# Side-chain recognition between a minibinder and alkyl hydroperoxide reductase E

The target was alkyl hydroperoxide reductase E: MGADAPDEPLTVGDPAPDLTLPDTHGTPVRLADVEGPVMVVFFPFAFSGICTGELCELRDNLEDFEAAGVTLLGVSCDPVFSLRAWAEQQGFDFELLSDFWPHGDAARSFGVFDATRGRAGRGSFLLSDGVVRWSVVTEPGVARDLDGYREALATL

The starting binder was: SNSMLMDEVVEAISDFLRENADDDEADAFKQQFKAMRKYGGGDDMEEFVEHQKRYFKAYMDDEELAELFDALMELVRSS

The two are predicted to dock like this:
């Protein structure tokens, strides 16, 4: 469990972790079972102003991901019900997955869990063919921008 | 009313978070509570408050903050 987690965020070429997380309705989603490339977007917590801005920008540009055949998944340590309420408030039409229990297990597997704050950091990972194809990690308080995601999509 | 008392406790928690963490966390807590009241189901509010208490205990471990979350939980349960 914690002993196997990487000390640093995953980078290009690293194996994609084999994880299963519940969506906003409690339905298990196994990352390896998602068809095509997957963009996993970790964020510290639902209802954050920065996280809201980031995910609204992704929502408003979801067509870019769809055109590339990429499934977009947002992940935080919030419980399913918080993520559902947030997604309903904001009109997010892509999946949010809960890393609440075991707490931060997915974030730890990707090397982006902040144990001091009990939250995921701002890390994004494009997964394809079982490996990380692209990644970005920003400091708390620094939003990831759309140009970075477009760069990721260009690697496909 | 319990609604007014809940708002006062939520504001006190937000003020504590603004002073001891940052503005984004303080504002997000208030918005999370408001959204849970509007969109959450029956027991979702209790789960939310317990989840937040656990998060901030791990982060700050402050007795005053813990007491505020306990007060909020009592108001939620009596609503």
């Amino acid at each position: 469990m914690g002993a196997d987690a990487p000390d640093e965020p995953l980078t290009v070429g690293d194996p994609a972790p084999d994880l299963t997380l519940p969506d906003t309705h409690g339905t298990p989603v196994r990352l390896a079972d998602v068809e095509g490339p997957v963009m996993v977007v970790f964020f510290p917590f639902a209802f954050s102003g920065i996280c809201t801005g980031e995910l609204c920008e992704l929502r408003d540009n979801l067509e870019d991901f769809e055109a590339a055949g990429v499934t977009l998944l947002g992940v935080s340590c919030d419980p399913v019900f918080s993520l559902r309420a947030w997604a309903e408030q904001q009109g997010f039409d892509f999946e949010l997955l809960s890393d609440f229990w075991p707490h931060g297990d997915a974030a730890r597997s990707f090397g982006v869990f902040d144990a001091t704050r009990g939250r995921a950091g701002r890390g994004s990972f494009l997964l394809s063919d079982g490996v990380v194809r692209w990644s970005v990690v920003t400091e708390p308080g620094v939003a990831r921008d759309l140009d970075g995601y477009r760069e990721a999509l260009a690697t496909l | 009313s319990n609604s007014m008392l809940m708002d006062e406790v939520v504001e006190a928690i937000s003020d504590f978070l603004r002073e001891n963490a940052d503005d984004d966390e303080a504002d997000a807590f208030k918005q999370q509570f408001k959204a849970m009241r509007k969109y959450g189901g029956g027991d979702d509010m209790e789960e939310f408050v317990e989840h937040q208490k656990r998060y901030f205990k791990a982060y700050m471990d402050d007795e005053e903050l813990a007491e505020l979350f306990d007060a909020l939980m009592e108001l939620v349960r009596s609503s």

All structures and changes in binding described here were predicted, not measured.

## Helix 2 and its neighbours across the interface

With Met36→Arg, the binder was predicted to bind less well than the starting design. Met36, in helix 2, had rested against the target's Phe81, whereas the variant had no reliable placement. A charged group was probably a poor substitute for methionine beside that aromatic ring.

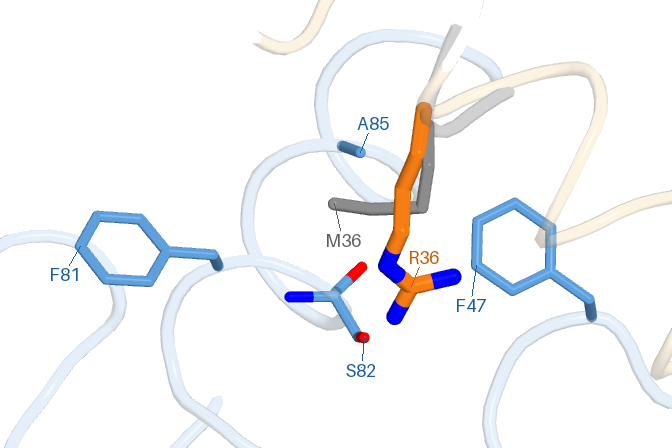
Met36→Arg is overlaid on the earlier pose near target Phe47, Phe81, Ser82 and Ala85, with the old side chain gray, the new one orange and target residues blue. Only one of the repeated predictions is pictured each time, with dashes for its possible hydrogen bonds; some don't hold up in repeat predictions, and the text doesn't count them.

Predicted binding by the Asp24→Val variant trailed that of the starting design. Asp24 had hydrogen-bonded to the target's Ser48 and the backbone of Gly49. Valine's side chain cannot accept such bonds, which may explain why no convincing complex emerged.

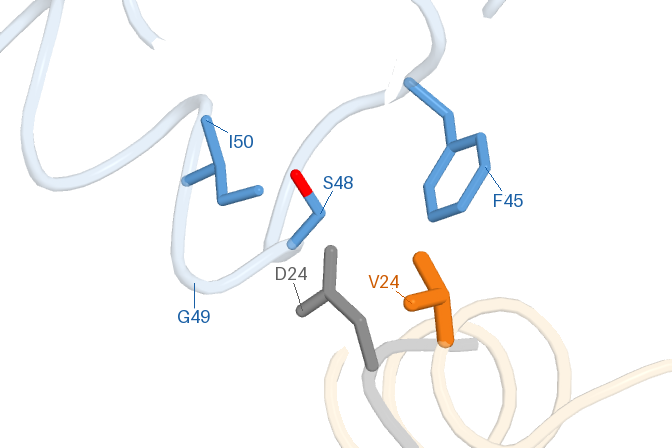
Asp24→Val is shown beside target Phe45, Ser48, Gly49 and Ile50.

The binder was next modified through Ala28→Ile + Ala35→Leu + His51→Leu, and its computed affinity fell. Both alanines had lain against the target's Phe47, while His51, in helix 3, had met target Pro79 and Phe100. Crowding around Phe47 was plausible, but the binding mode became uncertain and no single change could be blamed.

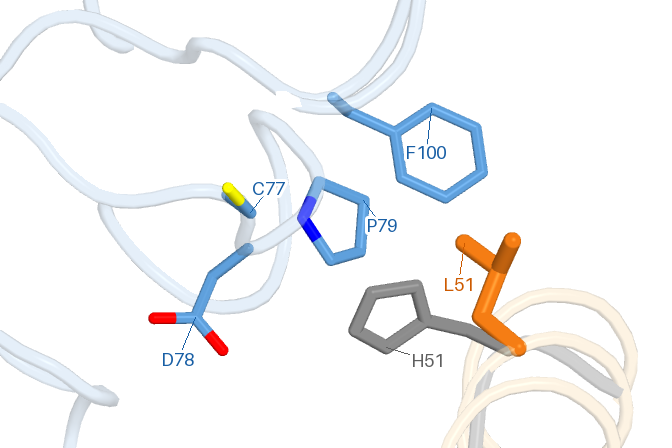
His51→Leu is overlaid on the earlier pose near target Asp78, Pro79 and Phe100.

## Helix 3 opposite target Pro79 and Phe100

Once Phe48→Trp was introduced, the target was expected to find the binder a tighter partner. The phenylalanine had only grazed target Ser82, whereas tryptophan settled against target Pro79. Aromatic faces pair well with proline rings, and the larger indole apparently bridged the distance. This variant became the current lead.

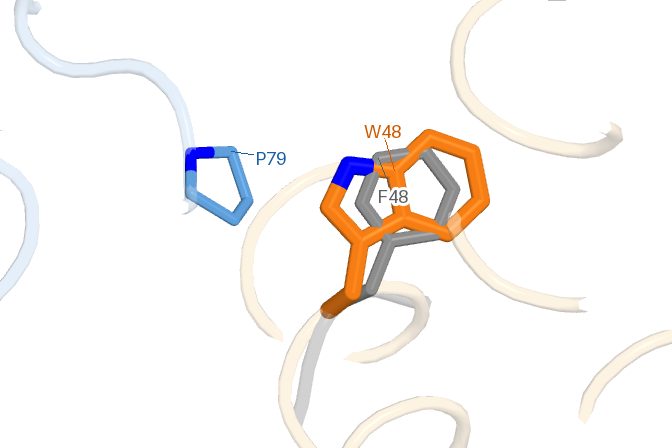
Phe48→Trp is shown beside target Pro79, with the old binder overlaid on the new pose.

Next came Glu47→Ala, which greatly improved modelled binding. Glutamate had pressed against the target's Phe100, which alanine scarcely reached. The binder's Tyr55 also exchanged its hydrogen bond and packing with target Arg119 for contact with His103. Removing a carboxylate from a nonpolar surface may have spared the cost of stripping away its water. The change joined Trp48 in the current lead.

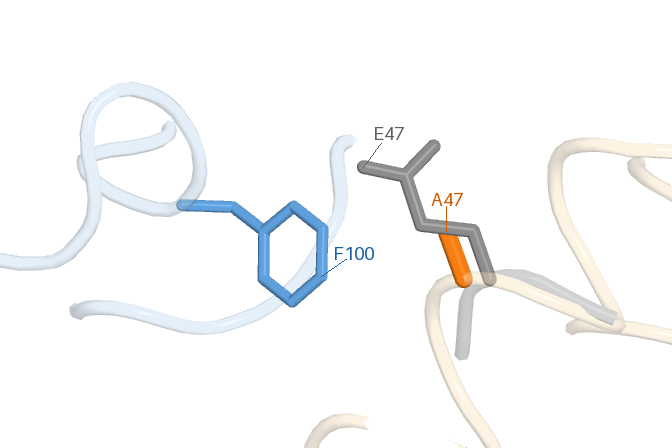
Glu47→Ala is shown beside target Phe100.

## Helix 3 along the target's Arg117 loop

Relative to the current lead, Ala47→Ile + Tyr55→Leu + Tyr59→Asp left the predicted association about the same. Ile47 made fuller contact with target Phe100. Leu55 kept target Gly118 but lost His103 and Arg117, and Asp59 gave up the tyrosine's hydrogen bond and most of its contact with Arg117. Gains and losses may have cancelled, and none of the changes was kept.

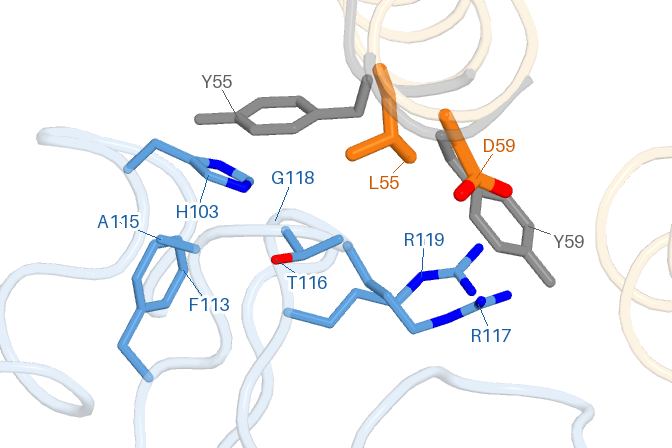
Tyr55→Leu + Tyr59→Asp are shown near target His103, Arg117, Gly118 and Arg119.

With Tyr55→Ile alone, binding was predicted to be severely compromised. The tyrosine had spanned target His103, Arg117 and Gly118, while isoleucine only brushed the latter two. A new salt bridge from binder Glu25 to Arg117 did not make up the difference. The short, β-branched side chain probably fitted this loop poorly, although the contacts did not fully explain why the leucine combination had been tolerated.

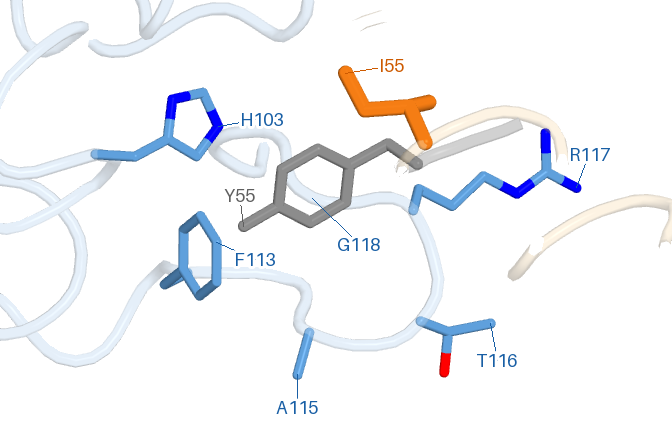
Tyr55→Ile is shown near target His103, Arg117 and Gly118.

## Helices 2 and 3 around target Phe47, Pro79 and Phe81

Computed binding by the Asp24→Glu + Ala28→Asp + Asp44→Met variant fell far behind that of the current lead, and its position on the target was unresolved. The changes lengthened the side chain bonded to target Ser48 and Gly49, put a charge where alanine had met Phe45 and Phe47, and replaced a neighbour of Phe81. Burying Asp28 seemed a likely penalty, but it was not tested alone.

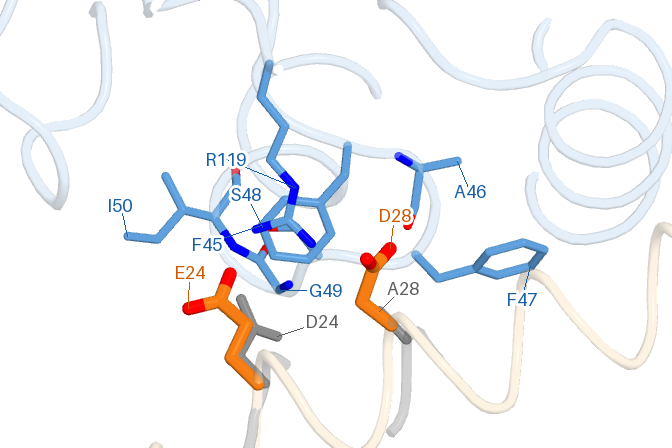
Asp24→Glu + Ala28→Asp are overlaid on the earlier pose near target Phe45, Phe47, Ser48 and Gly49.

When the binder was modified through Ala35→Leu alone, its expected affinity dropped sharply. Ala35 had lightly touched target Phe47, Phe81, Ser82 and Ala85, and leucine yielded no dependable complex. Those light contacts probably marked a confined space with little room to fill.

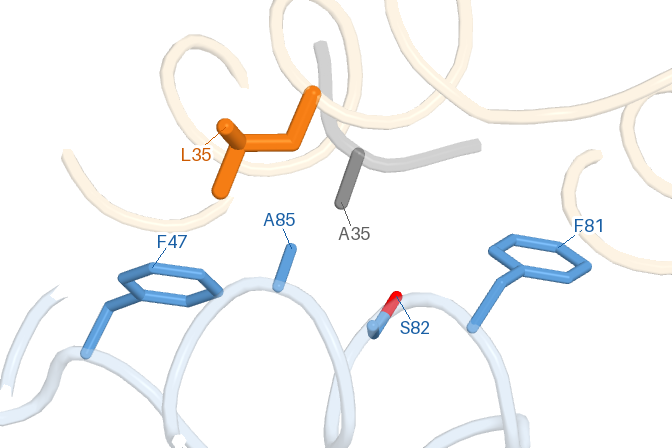
Ala35→Leu is shown among target Phe47, Phe81, Ser82 and Ala85.

With Trp48→Met built in, the binder was modelled as a much looser partner. Tryptophan had covered target Pro79, and the variant could not be placed with confidence. Together with the earlier result for phenylalanine, this suggested that the site rewarded a broad, rigid ring more than hydrophobicity alone.

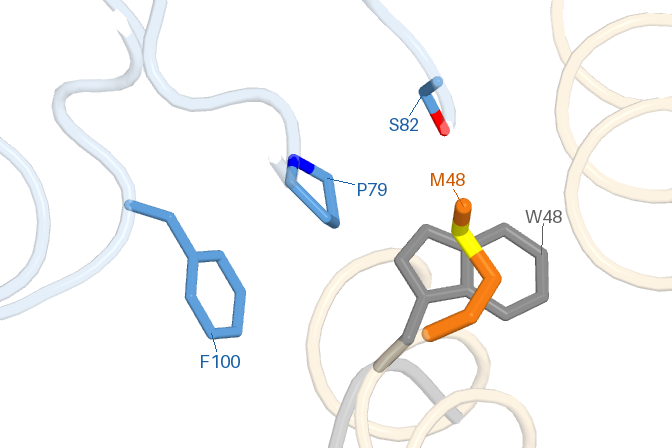
Trp48→Met is shown near target Pro79, Ser82 and Phe100.

## Polar contacts at the ends of the interface

Then came Tyr59→Trp, which greatly worsened predicted binding. Tyr59 had both lain against target Arg117 and hydrogen-bonded to it, whereas the variant had no clear binding mode. Since the earlier Asp59 variant had lost that bond without an overall penalty, the indole's bulk or shape was the likelier difficulty.

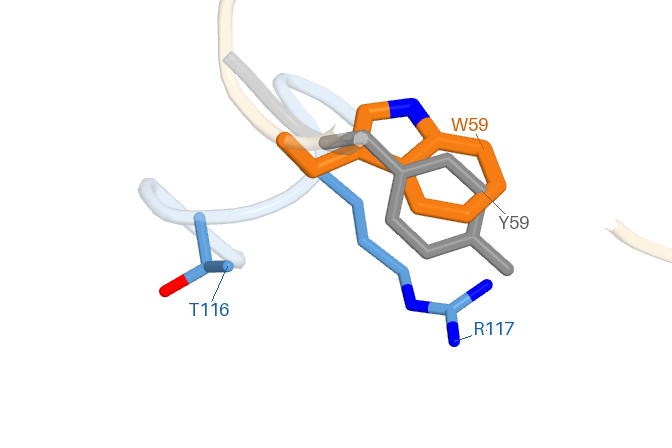
Tyr59→Trp is shown beside target Thr116 and Arg117.

Compared with the current lead, Asp24→Trp + Tyr39→Glu + His51→Ile weakened the computed association substantially and left no trustworthy arrangement. Asp24 had bonded to the target's Ser48 loop, and His51 had met target Phe100 and His103. Tyr39 had lain across target Phe81, Arg84 and Ala85 while hydrogen-bonding to Glu88, which a glutamate might instead repel. Any of these changes could have contributed.

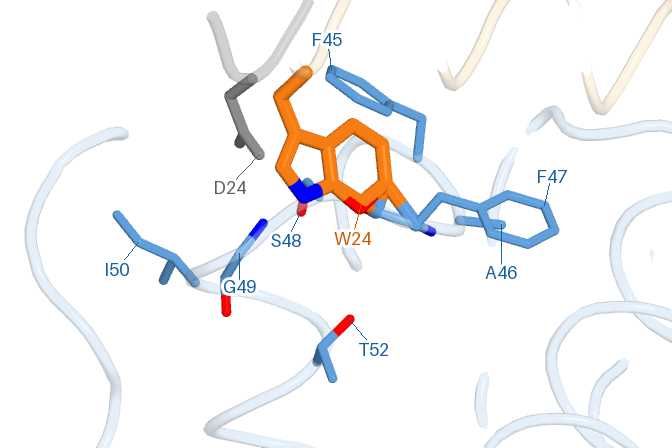
Asp24→Trp is shown near target Phe45, Ser48, Gly49 and Thr52.

## The middle of helix 2 at target Phe47

If Gln31→Ile were made, the prediction indicated, binding would be badly compromised. Gln31 had lain along the target's Phe47, and the variant found no well-defined seat. Isoleucine is more hydrophobic, but its branching near the backbone may have prevented the fit available to flexible glutamine.

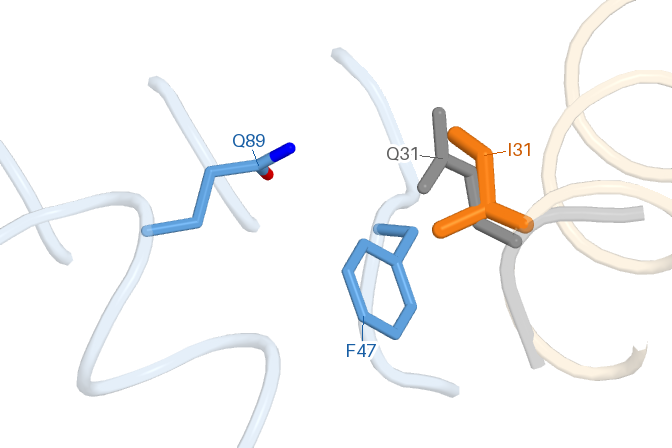
Gln31→Ile is shown beside target Phe47 and Gln89.

Modelled binding by the Gln32→Asn variant fell short of that of the current lead. Asparagine still touched target Phe47 and hydrogen-bonded to Ser82, but lost the bond to Asp78 and the packing against Ser82. The binder's Ala28 also parted from Phe47. The same amide, on a shorter stem, apparently could not reach all its partners.

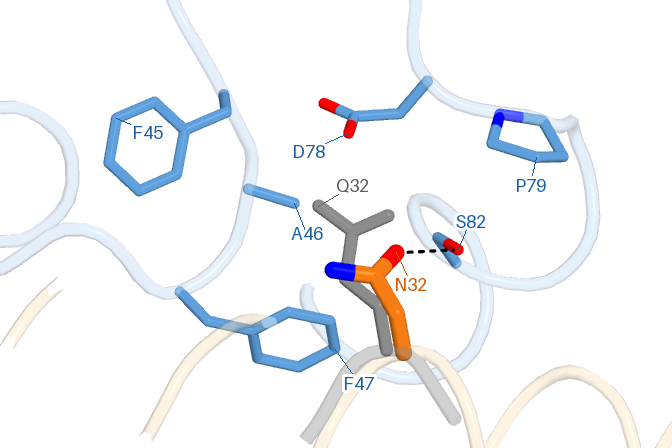
Gln32→Asn is shown near target Phe47, Asp78 and Ser82.

## Helix 3 from target Phe100 to Arg119

The binder was then altered through Ala47→Phe, and its predicted affinity fell steeply. The new ring contacted target Phe100 and Trp101, while binder Tyr55 left target His103 to pack and hydrogen-bond with Arg119, as it had before Glu47 was replaced. Bulk at binder position 47 may have disturbed the seating of helix 3 despite the added contact.

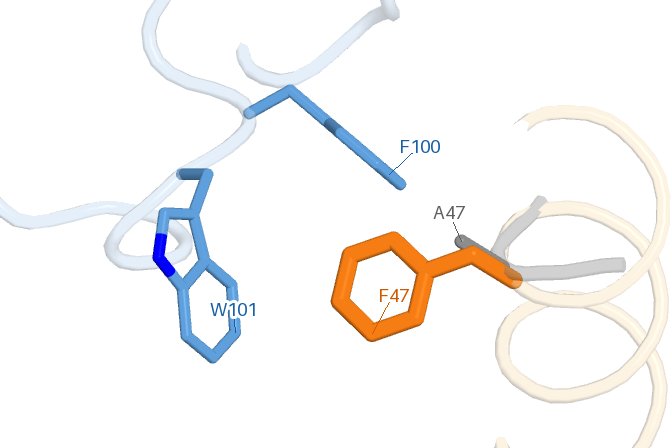
Ala47→Phe is shown beside target Phe100 and Trp101.

Once Val9→Leu + His51→Arg + Tyr55→His were engineered in, the target was expected to find the binder a tighter partner. Position 9, in helix 1, had no persistent target contact before or after. Arg51 preserved the packing against target Phe100 and His103, a setting suited to its flat guanidinium group. His55 gave up target His103 and Gly118 but lay against Arg117 and Arg119, hydrogen-bonding to the backbone of the former and to the latter.

Elsewhere, binder Gln32 gained a hydrogen bond to the backbone of target Ala46, and binder Ala47 and Ala58 settled against target Phe100 and Thr116, respectively. The new polar network may have helped, but the changes were not separated, and all were kept.

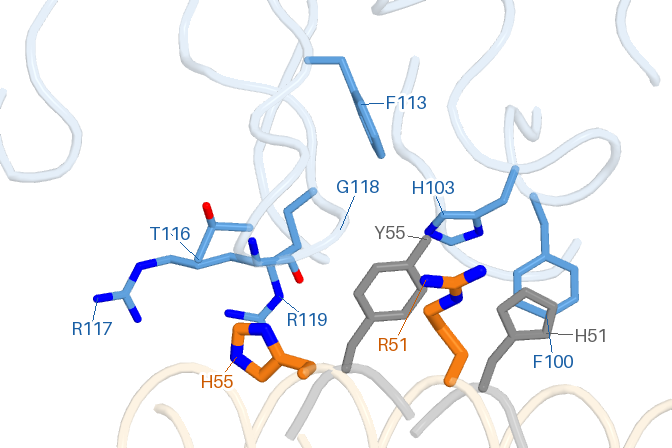
His51→Arg + Tyr55→His are shown near target Phe100, His103, Arg117 and Arg119.

## The interface as a whole

The best design carried Val9→Leu + Glu47→Ala + Phe48→Trp + His51→Arg + Tyr55→His. Its complex was modelled with confidence, and it was predicted to bind far better than the starting design.

Its sequence was: SNSMLMDELVEAISDFLRENADDDEADAFKQQFKAMRKYGGGDDMEAWVERQKRHFKAYMDDEELAELFDALMELVRSS

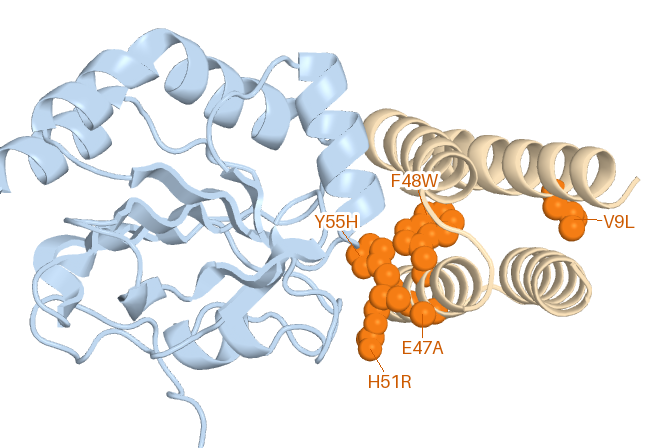
The final complex is shown with the target pale blue, the binder pale orange and side chains that differ from the start as orange spheres.

On the binder's helix 2, the predictions favored aspartate at 24 for the target's Ser48 and Gly49, glutamines at 31 and 32 around Phe47, a small residue at 35, and methionine at 36 against Phe81. Binder Ala28 and Tyr39 also carried the interface, though they were changed only in combinations.

On helix 3, they favored alanine at 47 opposite target Phe100 and tryptophan at 48 against Pro79. Arginine at 51 and histidine at 55 were supported only jointly with Leu9, while tyrosine at 59 remained against target Arg117.

The predictions argued against charge at binder positions 36 and 47, added bulk at 35 and 59, and an aromatic ring at 47. They also disfavored β-branched hydrophobic residues at 24, 31 and 55, and smaller side chains at 32 and 48. Overall, matching size and reach appeared to matter more than adding hydrophobic surface.